# Nanobody design review: a UPF0033 domain-containing protein

The target was a UPF0033 domain-containing protein from Actinomycetota.

Target sequence: MTYQIDVTIDAKGQKCPMPVLLASRAARKLASGQILLVEATDGGSRTDIPSWAKDTGNELLERTSENGVYRYIIRKK

Starting nanobody, numbered sequentially along the chain: EVQLVESGGGLVQPGGSLRLSCAASGFSIGFNHMSWVRQAPGKGLEWIGRIAYYGVTHYNPSLKSLVTISRDNSKNTLYLQMNSLRAEDTATYYCAKSAHPSSTTPGLDGLAYWGQGTTVTVSS

Co-folded model of the target and the binder:
């Protein structure tokens, strides 16, 4: 499924907690329903991003991995 | 060096309110999950609540109506507001830092650095 991405956050090369902090900062600026893409390479993001989304009520729409890059698509609640 | 210094404890009347502070140094509270914990005399540790580094709070359900956790990242300071205090709230209150930002479980597990505590006495 292809989503219309409103904001892309490049967190590649950033270690925990930076992928989540960058995602959180971006999400605060989004309107309800807008779509955030986060790209990360830190393995901890596989736990941290879903946990953050659950805590904040944002919806994790897609989680993929290719060539060591994790991609998370999140809908702002 | 990681350092946590609680303050604001003292004697308070039943029904009173008190705000505790925890001054942190050696790390940023904005990058870490932070908790408040208390220990009543002769009792075990009781987890009060946590503020995640992204700002969401979680509370022990039995204390949720009595406490509010907040912070000021620019002052690197954590706060605990307590209201409607009763004698059973007499305890030493500690702030604590999680060992790792990926430690997402609320509660006592994973708290690696602790302050010396500040004592609250609720008494007529």
């Amino acid at each position: 499924m292809t989503y219309q991405i409103d904001v892309t956050i490049d967190a590649k090369g950033q270690k925990c907690p930076m992928p989540v902090l960058l995602a959180s900062r971006a999400a605060r600026k989004l309107a309800s329903g807008q779509i955030l893409l986060v790209e990360a390479t830190d393995g901890g993001s596989r736990t941290d991003i879903p946990s953050w989304a659950k805590d904040t009520g944002n919806e994790l729409l897609e989680r993929t991995s290719e060539n060591g890059v994790y991609r998370y698509i999140i809908r702002k609640k | 060096e990681v350092q946590l210094v609680e303050s604001g404890g003292g004697l308070v009347q039943p029904g009173g309110s008190l705000r505790l502070s925890c001054a942190a140094s050696g790390f940023s509270i904005g990058f870490n999950h932070m908790s408040w914990v208390r220990q009543a005399p002769g009792k075990g540790l009781e987890w009060i609540g946590r503020i995640a580094y992204y700002g969401v709070t979680h509370y022990n359900p039995s204390l949720k109506s009595l406490v509010t956790i907040s912070r000021d990242n620019s002052k690197n300071t954590l706060y605990l507001q307590m209201n409607s205090l009763r004698a059973e709230d007499t305890a030493t209150y500690y702030c604590a830092k999680s060992a790792h930002p990926s430690s997402t479980t609320p509660g006592l597990d994973g708290l690696a650095y602790w302050g010396q505590g500040t004592t609250v006495t609720v008494s007529s």

All structures and binding effects here were computed rather than measured, and they may be mistaken.

## CDR1 and CDR2 at the hydrophobic patch

The first variant was F31L/N32S/Y53F/P101F. In the starting binder, F31 lay against target P17, M18 and L21, Y53 against target P17, V20 and L21, and P101 against target C16 and P17, while N32 had no consistent partner. The modelled interface deteriorated sharply, and the nanobody could no longer be placed reliably. Much of the surface around target P17 had changed at once, so no single mutation could be blamed.

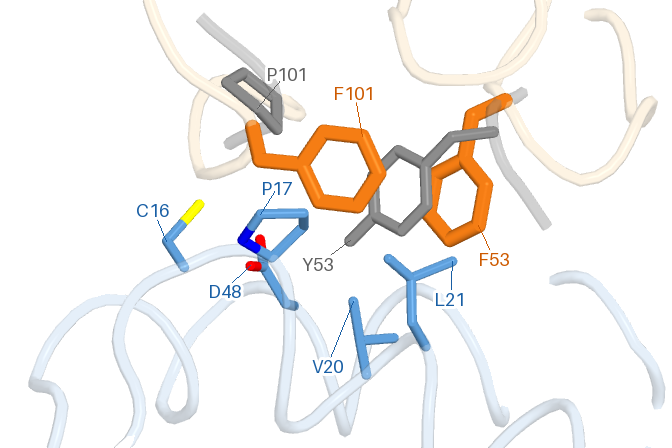
Binder Y53F and P101F near target C16, P17, V20 and L21, with old side chains in gray, new ones in orange and target residues in blue. Dashes in these pictures mark polar contacts in a single prediction; the text follows the consensus of the predictions, so the two can differ.

F31A, also made from the starting design, removed the CDR1 ring that covered target P17, M18 and L21. It was predicted to diminish binding greatly. No dependable bound arrangement remained, probably because a methyl group was too small to cover this nonpolar surface.

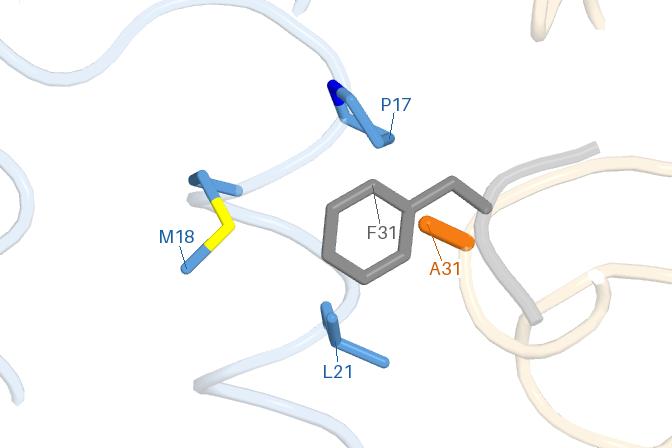
Binder F31A beside target P17, M18 and L21.

Y53F alone took the hydroxyl off the CDR2 ring that rested on target P17, V20 and L21. The modelled interface deteriorated severely, leaving the binder's position uncertain. Binder Y53 had shown no hydrogen bond to the target, so its contacts did not explain the size of the effect.

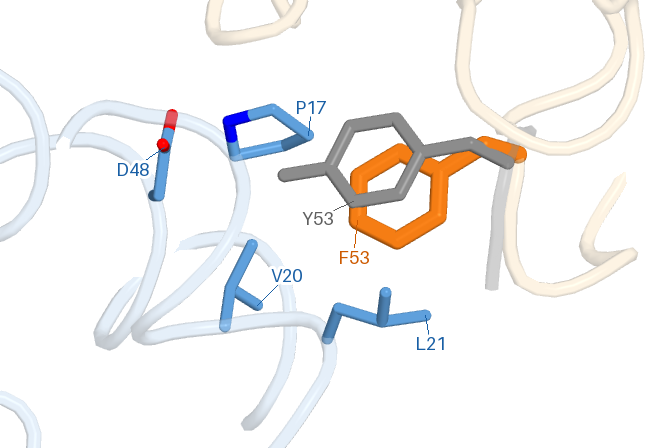
Binder Y53F with target P17, V20, L21 and D48.

F31Y/P106L added a hydroxyl to the ring over target P17, M18 and L21 and replaced a CDR3 proline that had no lasting target contact. The pair was predicted to boost binding and became the running best. Binder Y31 still met target P17 and L21, though no longer M18, and binder L106 found no partner. Tyrosine preserved an aromatic ring on the patch, but no new contact accounted for the gain, which could have come from either mutation.

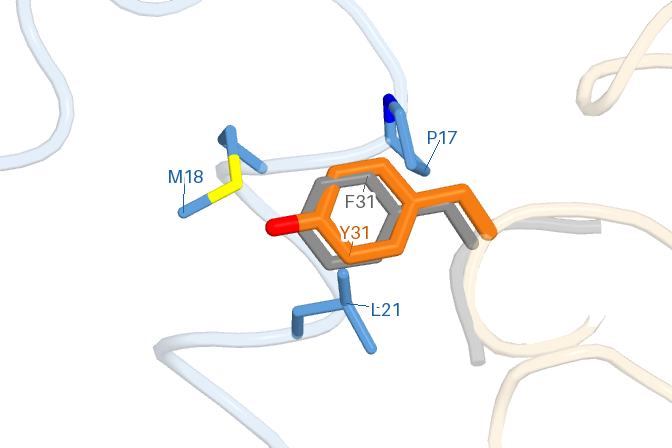
Binder F31Y beside target P17, M18 and L21.

## Binder position 53 and the CDR3 loop

On this new background, S102A removed the CDR3 hydroxyl from a serine that hydrogen-bonded to target D48. This was predicted to diminish binding steeply, and the complex had no well-defined arrangement. A hydroxyl is a good donor to a carboxylate, and the bond may have been anchoring CDR3 in this version of the loop.

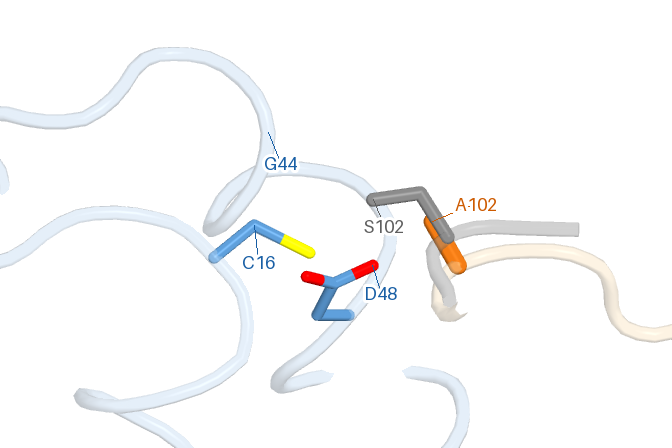
Binder S102A near target C16, G44 and D48.

Y31F/A52S/Y53F/V56A altered both binder rings on the hydrophobic patch, Y31 at target P17 and L21 and Y53 at target P17, V20 and L21. Binder V56 had leaned on target D55, and A52 had no regular contact. The modelled interface deteriorated greatly, with no trustworthy placement. Y53F had done as much alone, so little could be inferred about its companions.

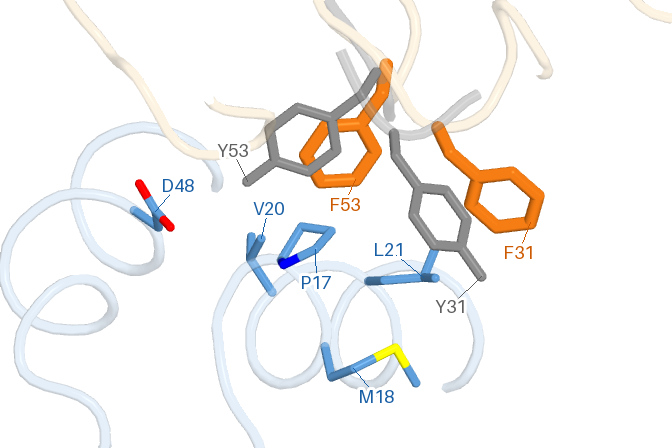
Binder Y53F and Y31F around target P17, M18, V20 and L21.

In Y31L/Y53F/P101H/S103V, the same rings over target P17 and L21 changed along with binder P101, which touched target C16, and S103, which had no steady partner. The set was predicted to diminish binding heavily. The nanobody's position was unresolved, plausibly through Y53F, the loss of the ring at binder position 31, or both.

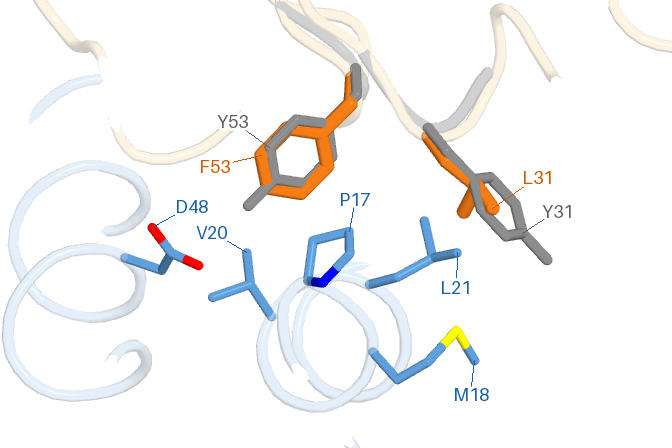
Binder Y53F and Y31L with target P17, M18, V20 and L21.

N32S/Y53F/V56T/S103V left binder Y31 in place and changed Y53 on the hydrophobic patch, V56 beside target D55, and two residues without persistent contacts. Again the modelled interface deteriorated sharply and yielded no reliable geometry. Keeping Y31 apparently could not offset this combination.

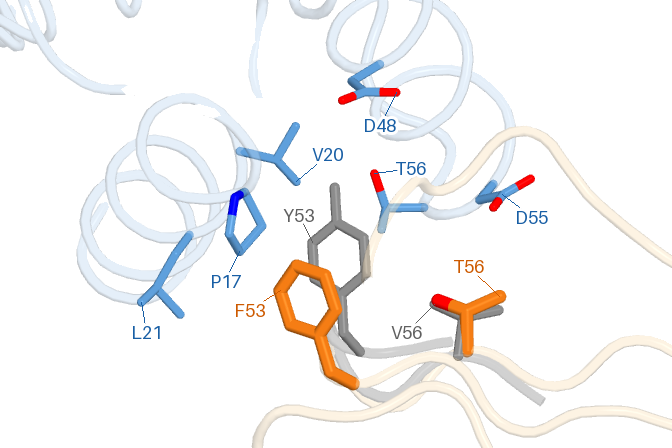
Binder Y53F and V56T near target P17, V20, L21, D55 and T56.

Next came Y53F/S103V/T105G/D109E. Of the replaced residues only Y53 had consistently touched the target, at P17, V20 and L21. This variant was predicted to diminish binding by a wide margin, and no convincing complex emerged. The CDR3 mutations did not rescue Y53F, the likeliest cause.

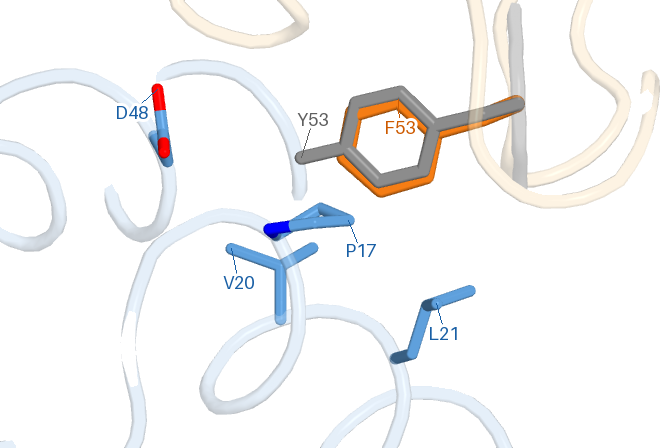
Binder Y53F facing target P17, V20, L21 and D48.

Y53I exchanged the ring on target P17, V20 and L21 for a shorter, branched side chain. The modelled interface deteriorated, although the binder kept a defined position. Binder I53 reached target P17 and V20 but not L21, and the salt bridge from binder R50 to target D55 disappeared. The smaller residue may have let CDR2 settle differently.

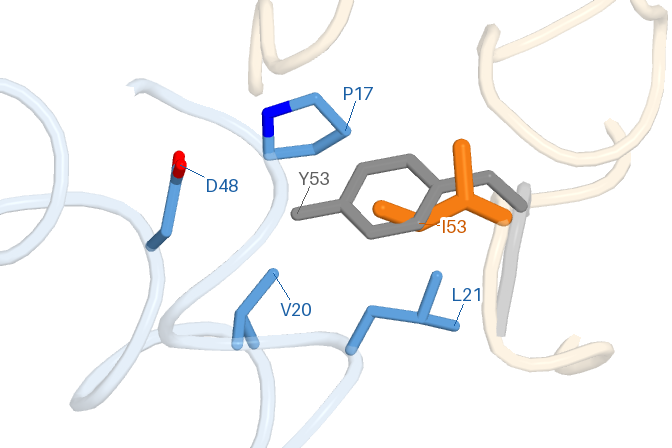
Binder Y53I with target P17, V20, L21 and D48.

Y53I/T57I/S102A/T104P combined that mutation on the hydrophobic patch with removal of the serine bonded to target D48. Binder T57 had no stable contact, and T104 only grazed target T47 and S51. The modelled interface improved, and all four mutations joined F31Y/P106L in the running best.

Binder I53 now lay on target P17 and L21, while A102 brushed target C16, P17, V20 and D48. Binder I57 and P104 behaved much like their predecessors. Elsewhere, binder Y54 gained contact with target T56, and binder H100 settled against target C16 and hydrogen-bonded to D48. Histidine had seemingly taken over the serine's role, which would explain why alanine was now tolerated. Two mutations that were unfavorable singly thus worked in this combination, though the one that made it possible was not isolated.

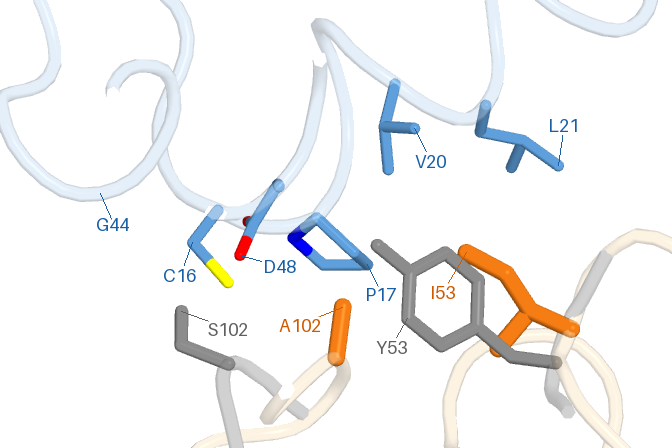
Binder Y53I and S102A among target C16, P17, V20, L21 and D48.

## Around target D48 and D55

V56Y/H100L enlarged the residue beside target D55 and replaced the histidine that touched target C16 and bonded to D48. It was predicted to diminish binding. Binder Y56 still rested on target D55, but L100 made no lasting contact. A leucine side chain cannot donate a hydrogen bond, so the loss at target D48 was the more likely cause.

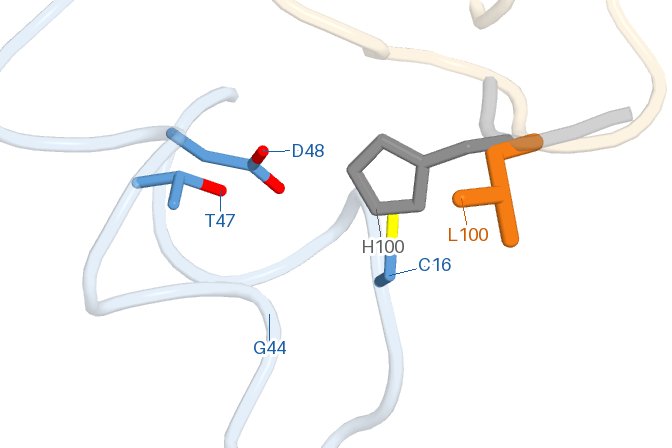
Binder H100L near target C16, G44, T47 and D48.

Y31I/Y54N replaced two binder tyrosines. Y31 had touched target L21, and Y54 had spread across target V20, W52, D55 and T56 while hydrogen-bonding to D55. The modelled interface deteriorated drastically, and the binding geometry became uncertain. Asparagine probably lacked the reach and surface of Y54, although losing the CDR1 ring could also have mattered.

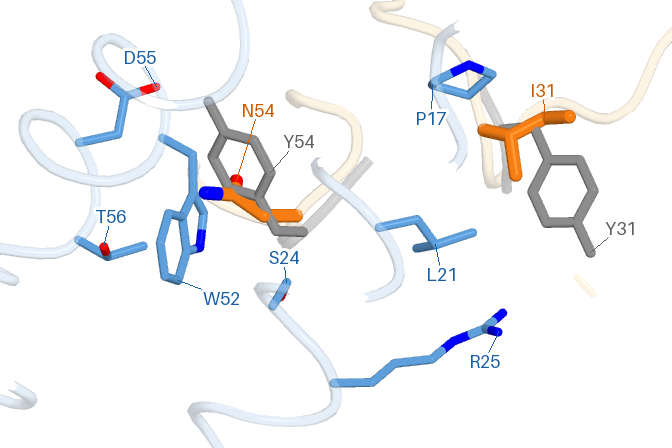
Binder Y54N and Y31I, laid onto the earlier design's pose, with target L21, W52, D55 and T56.

S103G removed a CDR3 side chain that had no regular contact with the target. This single mutation was predicted to boost binding and was carried into the running best. Binder G103 lightly touched target D48 and S51, while binder Y54 lost its contact with target V20. Glycine's small size and backbone freedom may have let the loop sit closer to the target helix.

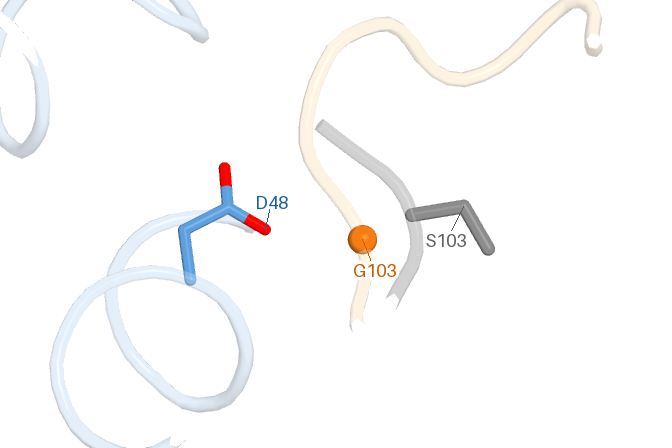
Binder S103G beside target D48.

Y31N/Y54D/G55A/P101M involved all three loops. Binder Y31 had rested on target L21 and P101 on target C16 and P17, while G55 had no steady partner. Binder Y54 had covered target W52, D55 and T56, with a hydrogen bond to D55 and a backbone hydrogen bond to target R28. The modelled interface deteriorated severely, with no credible placement. Among several possible causes, binder D54 gave up aromatic packing and would have put a negative charge near target D55.

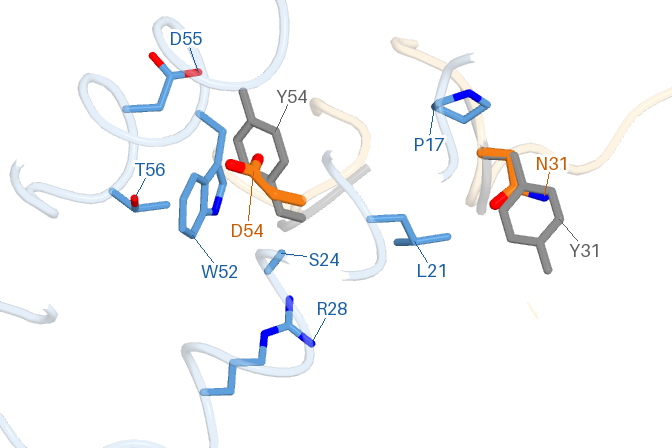
Binder Y54D and Y31N, superposed on the earlier design's pose, with target L21, R28, W52, D55 and T56.

Y31L/P101H/A102S/G103V changed the binder residues on target L21 and on target C16 and P17, plus the two small residues that skimmed the area around target D48 and S51. It was predicted to diminish binding greatly. Binder L31 met target P17 instead of L21, S102 met target T47, and V103 had no stable contact. Binder H101 kept the proline's contacts and bonded to target D48, but H100 lost its hold on target C16 and D48. The bulkier residues may have rearranged CDR3 at a cost the new bond did not repay.

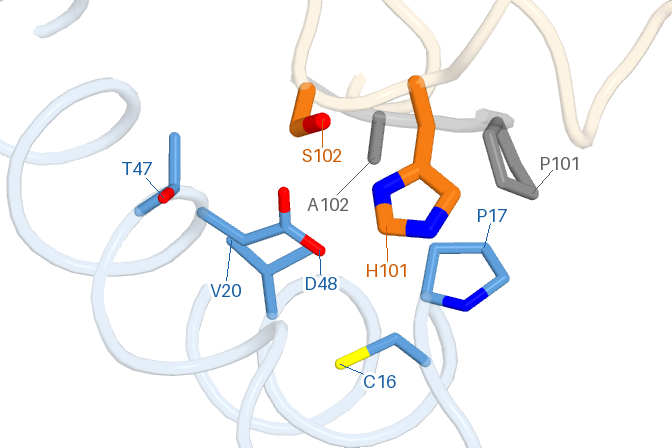
Binder P101H and A102S near target C16, P17, T47 and D48.

In Y31F/H58R/H100G/P104A, the outgoing binder residues were Y31 on target L21, H58 touching and hydrogen-bonded to target D55, H100 at target C16 and D48, and P104 grazing target T47 and S51. The modelled interface deteriorated sharply. Binder F31 stayed on target L21, A104 brushed target S51 and D55, and R58 formed a salt bridge with target D55 and a hydrogen bond to its backbone. However, binder G100 had no lasting contact, and Y54 left target T56. Losing H100 plausibly outweighed whatever the arginine offered.

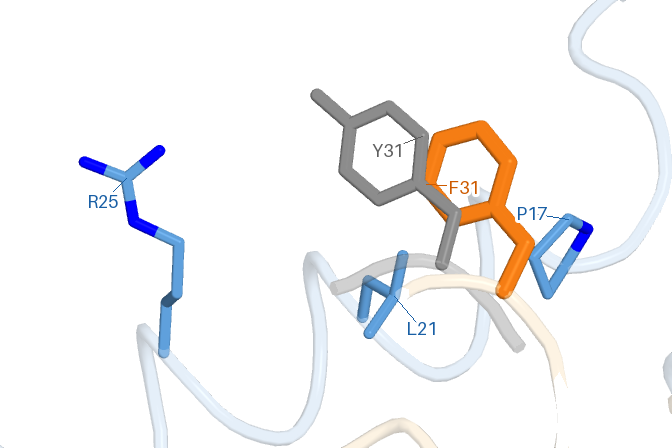
Binder Y31F with target P17, L21 and R25.

G55K/V56A replaced a CDR2 glycine without a regular partner and shortened the valine against target D55. Together they were predicted to diminish binding steeply. Binder K55 found no partner despite its charge, and A56 scarcely reached target D55. Binder Y54 regained target V20 and A102 pressed on target D48, but H100 lost target C16 and D48. A change in CDR2 seemed to have shifted the fit as far away as CDR3.

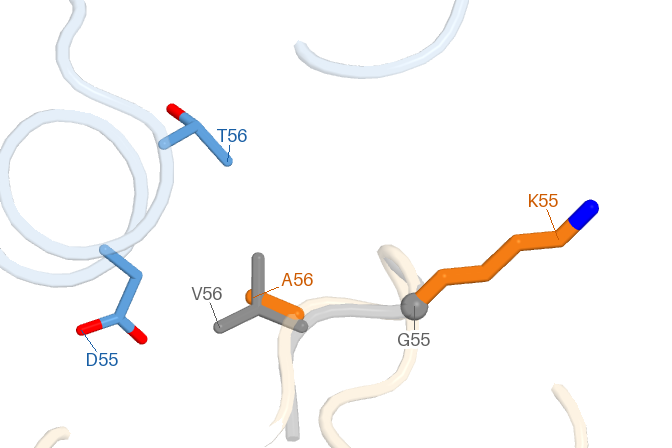
Binder V56A and G55K beside target D55 and T56.

I53F/A102S put a ring in place of the isoleucine on target P17 and L21, and restored serine where alanine had lightly touched target C16, P17, V20, D48 and S51. The modelled interface deteriorated. Yet binder F53 and Y54 both gained target V20, and binder S102 lay against target P17, V20 and D48, hydrogen-bonding to the last. The added contacts did not explain the outcome.

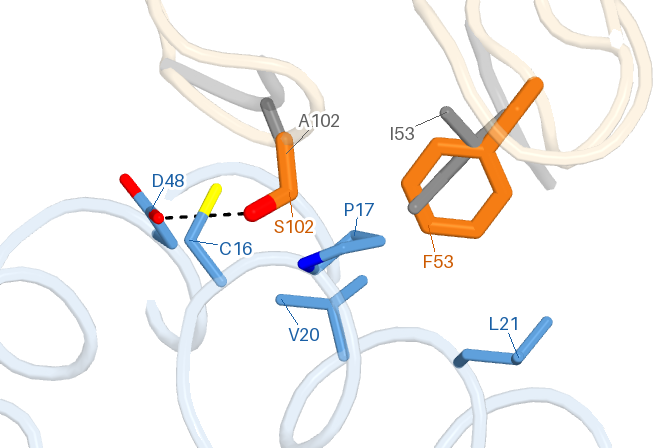
Binder A102S and I53F among target C16, P17, V20, L21 and D48.

## The interface as a whole

The best design overall carried F31Y/Y53I/T57I/S102A/S103G/T104P/P106L. Its modelled interface was confidently defined and had improved greatly over the start.

Final nanobody: EVQLVESGGGLVQPGGSLRLSCAASGFSIGYNHMSWVRQAPGKGLEWIGRIAIYGVIHYNPSLKSLVTISRDNSKNTLYLQMNSLRAEDTATYYCAKSAHPAGPTLGLDGLAYWGQGTTVTVSS

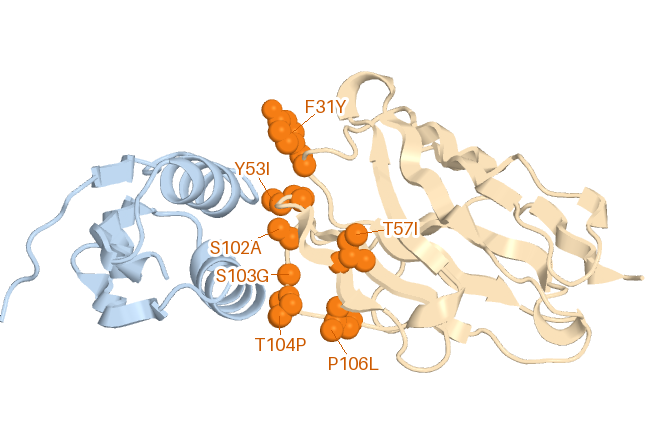
The whole final complex, with the target in pale blue, the binder in pale orange and side chains that differ from the start as orange spheres.

The predictions favored nonpolar cover for target C16, P17 and L21, supplied by binder Y31, I53 and P101. Position 31 did best with an aromatic ring. Isoleucine at 53 was favored only alongside other mutations, and every variant with phenylalanine there fell behind.

Around target D55, the favored binder kept R50 for a salt bridge, H58 for a hydrogen bond, V56 for packing, and Y54 for both a hydrogen bond and aromatic contact extending to target W52 and T56. The support for these choices came from contacts and combined mutations rather than single ones. Target D48 appeared to need a hydrogen-bond donor, first binder S102 and later H100, with the small A102 and G103 nearby in the best design.

The predictions argued against shrinking the rings at binder positions 31 and 54, replacing or dislodging H100, and adding bulk at 101 to 103. They favored keeping the hydrophobic patch covered and both target aspartates engaged over simply adding contacts.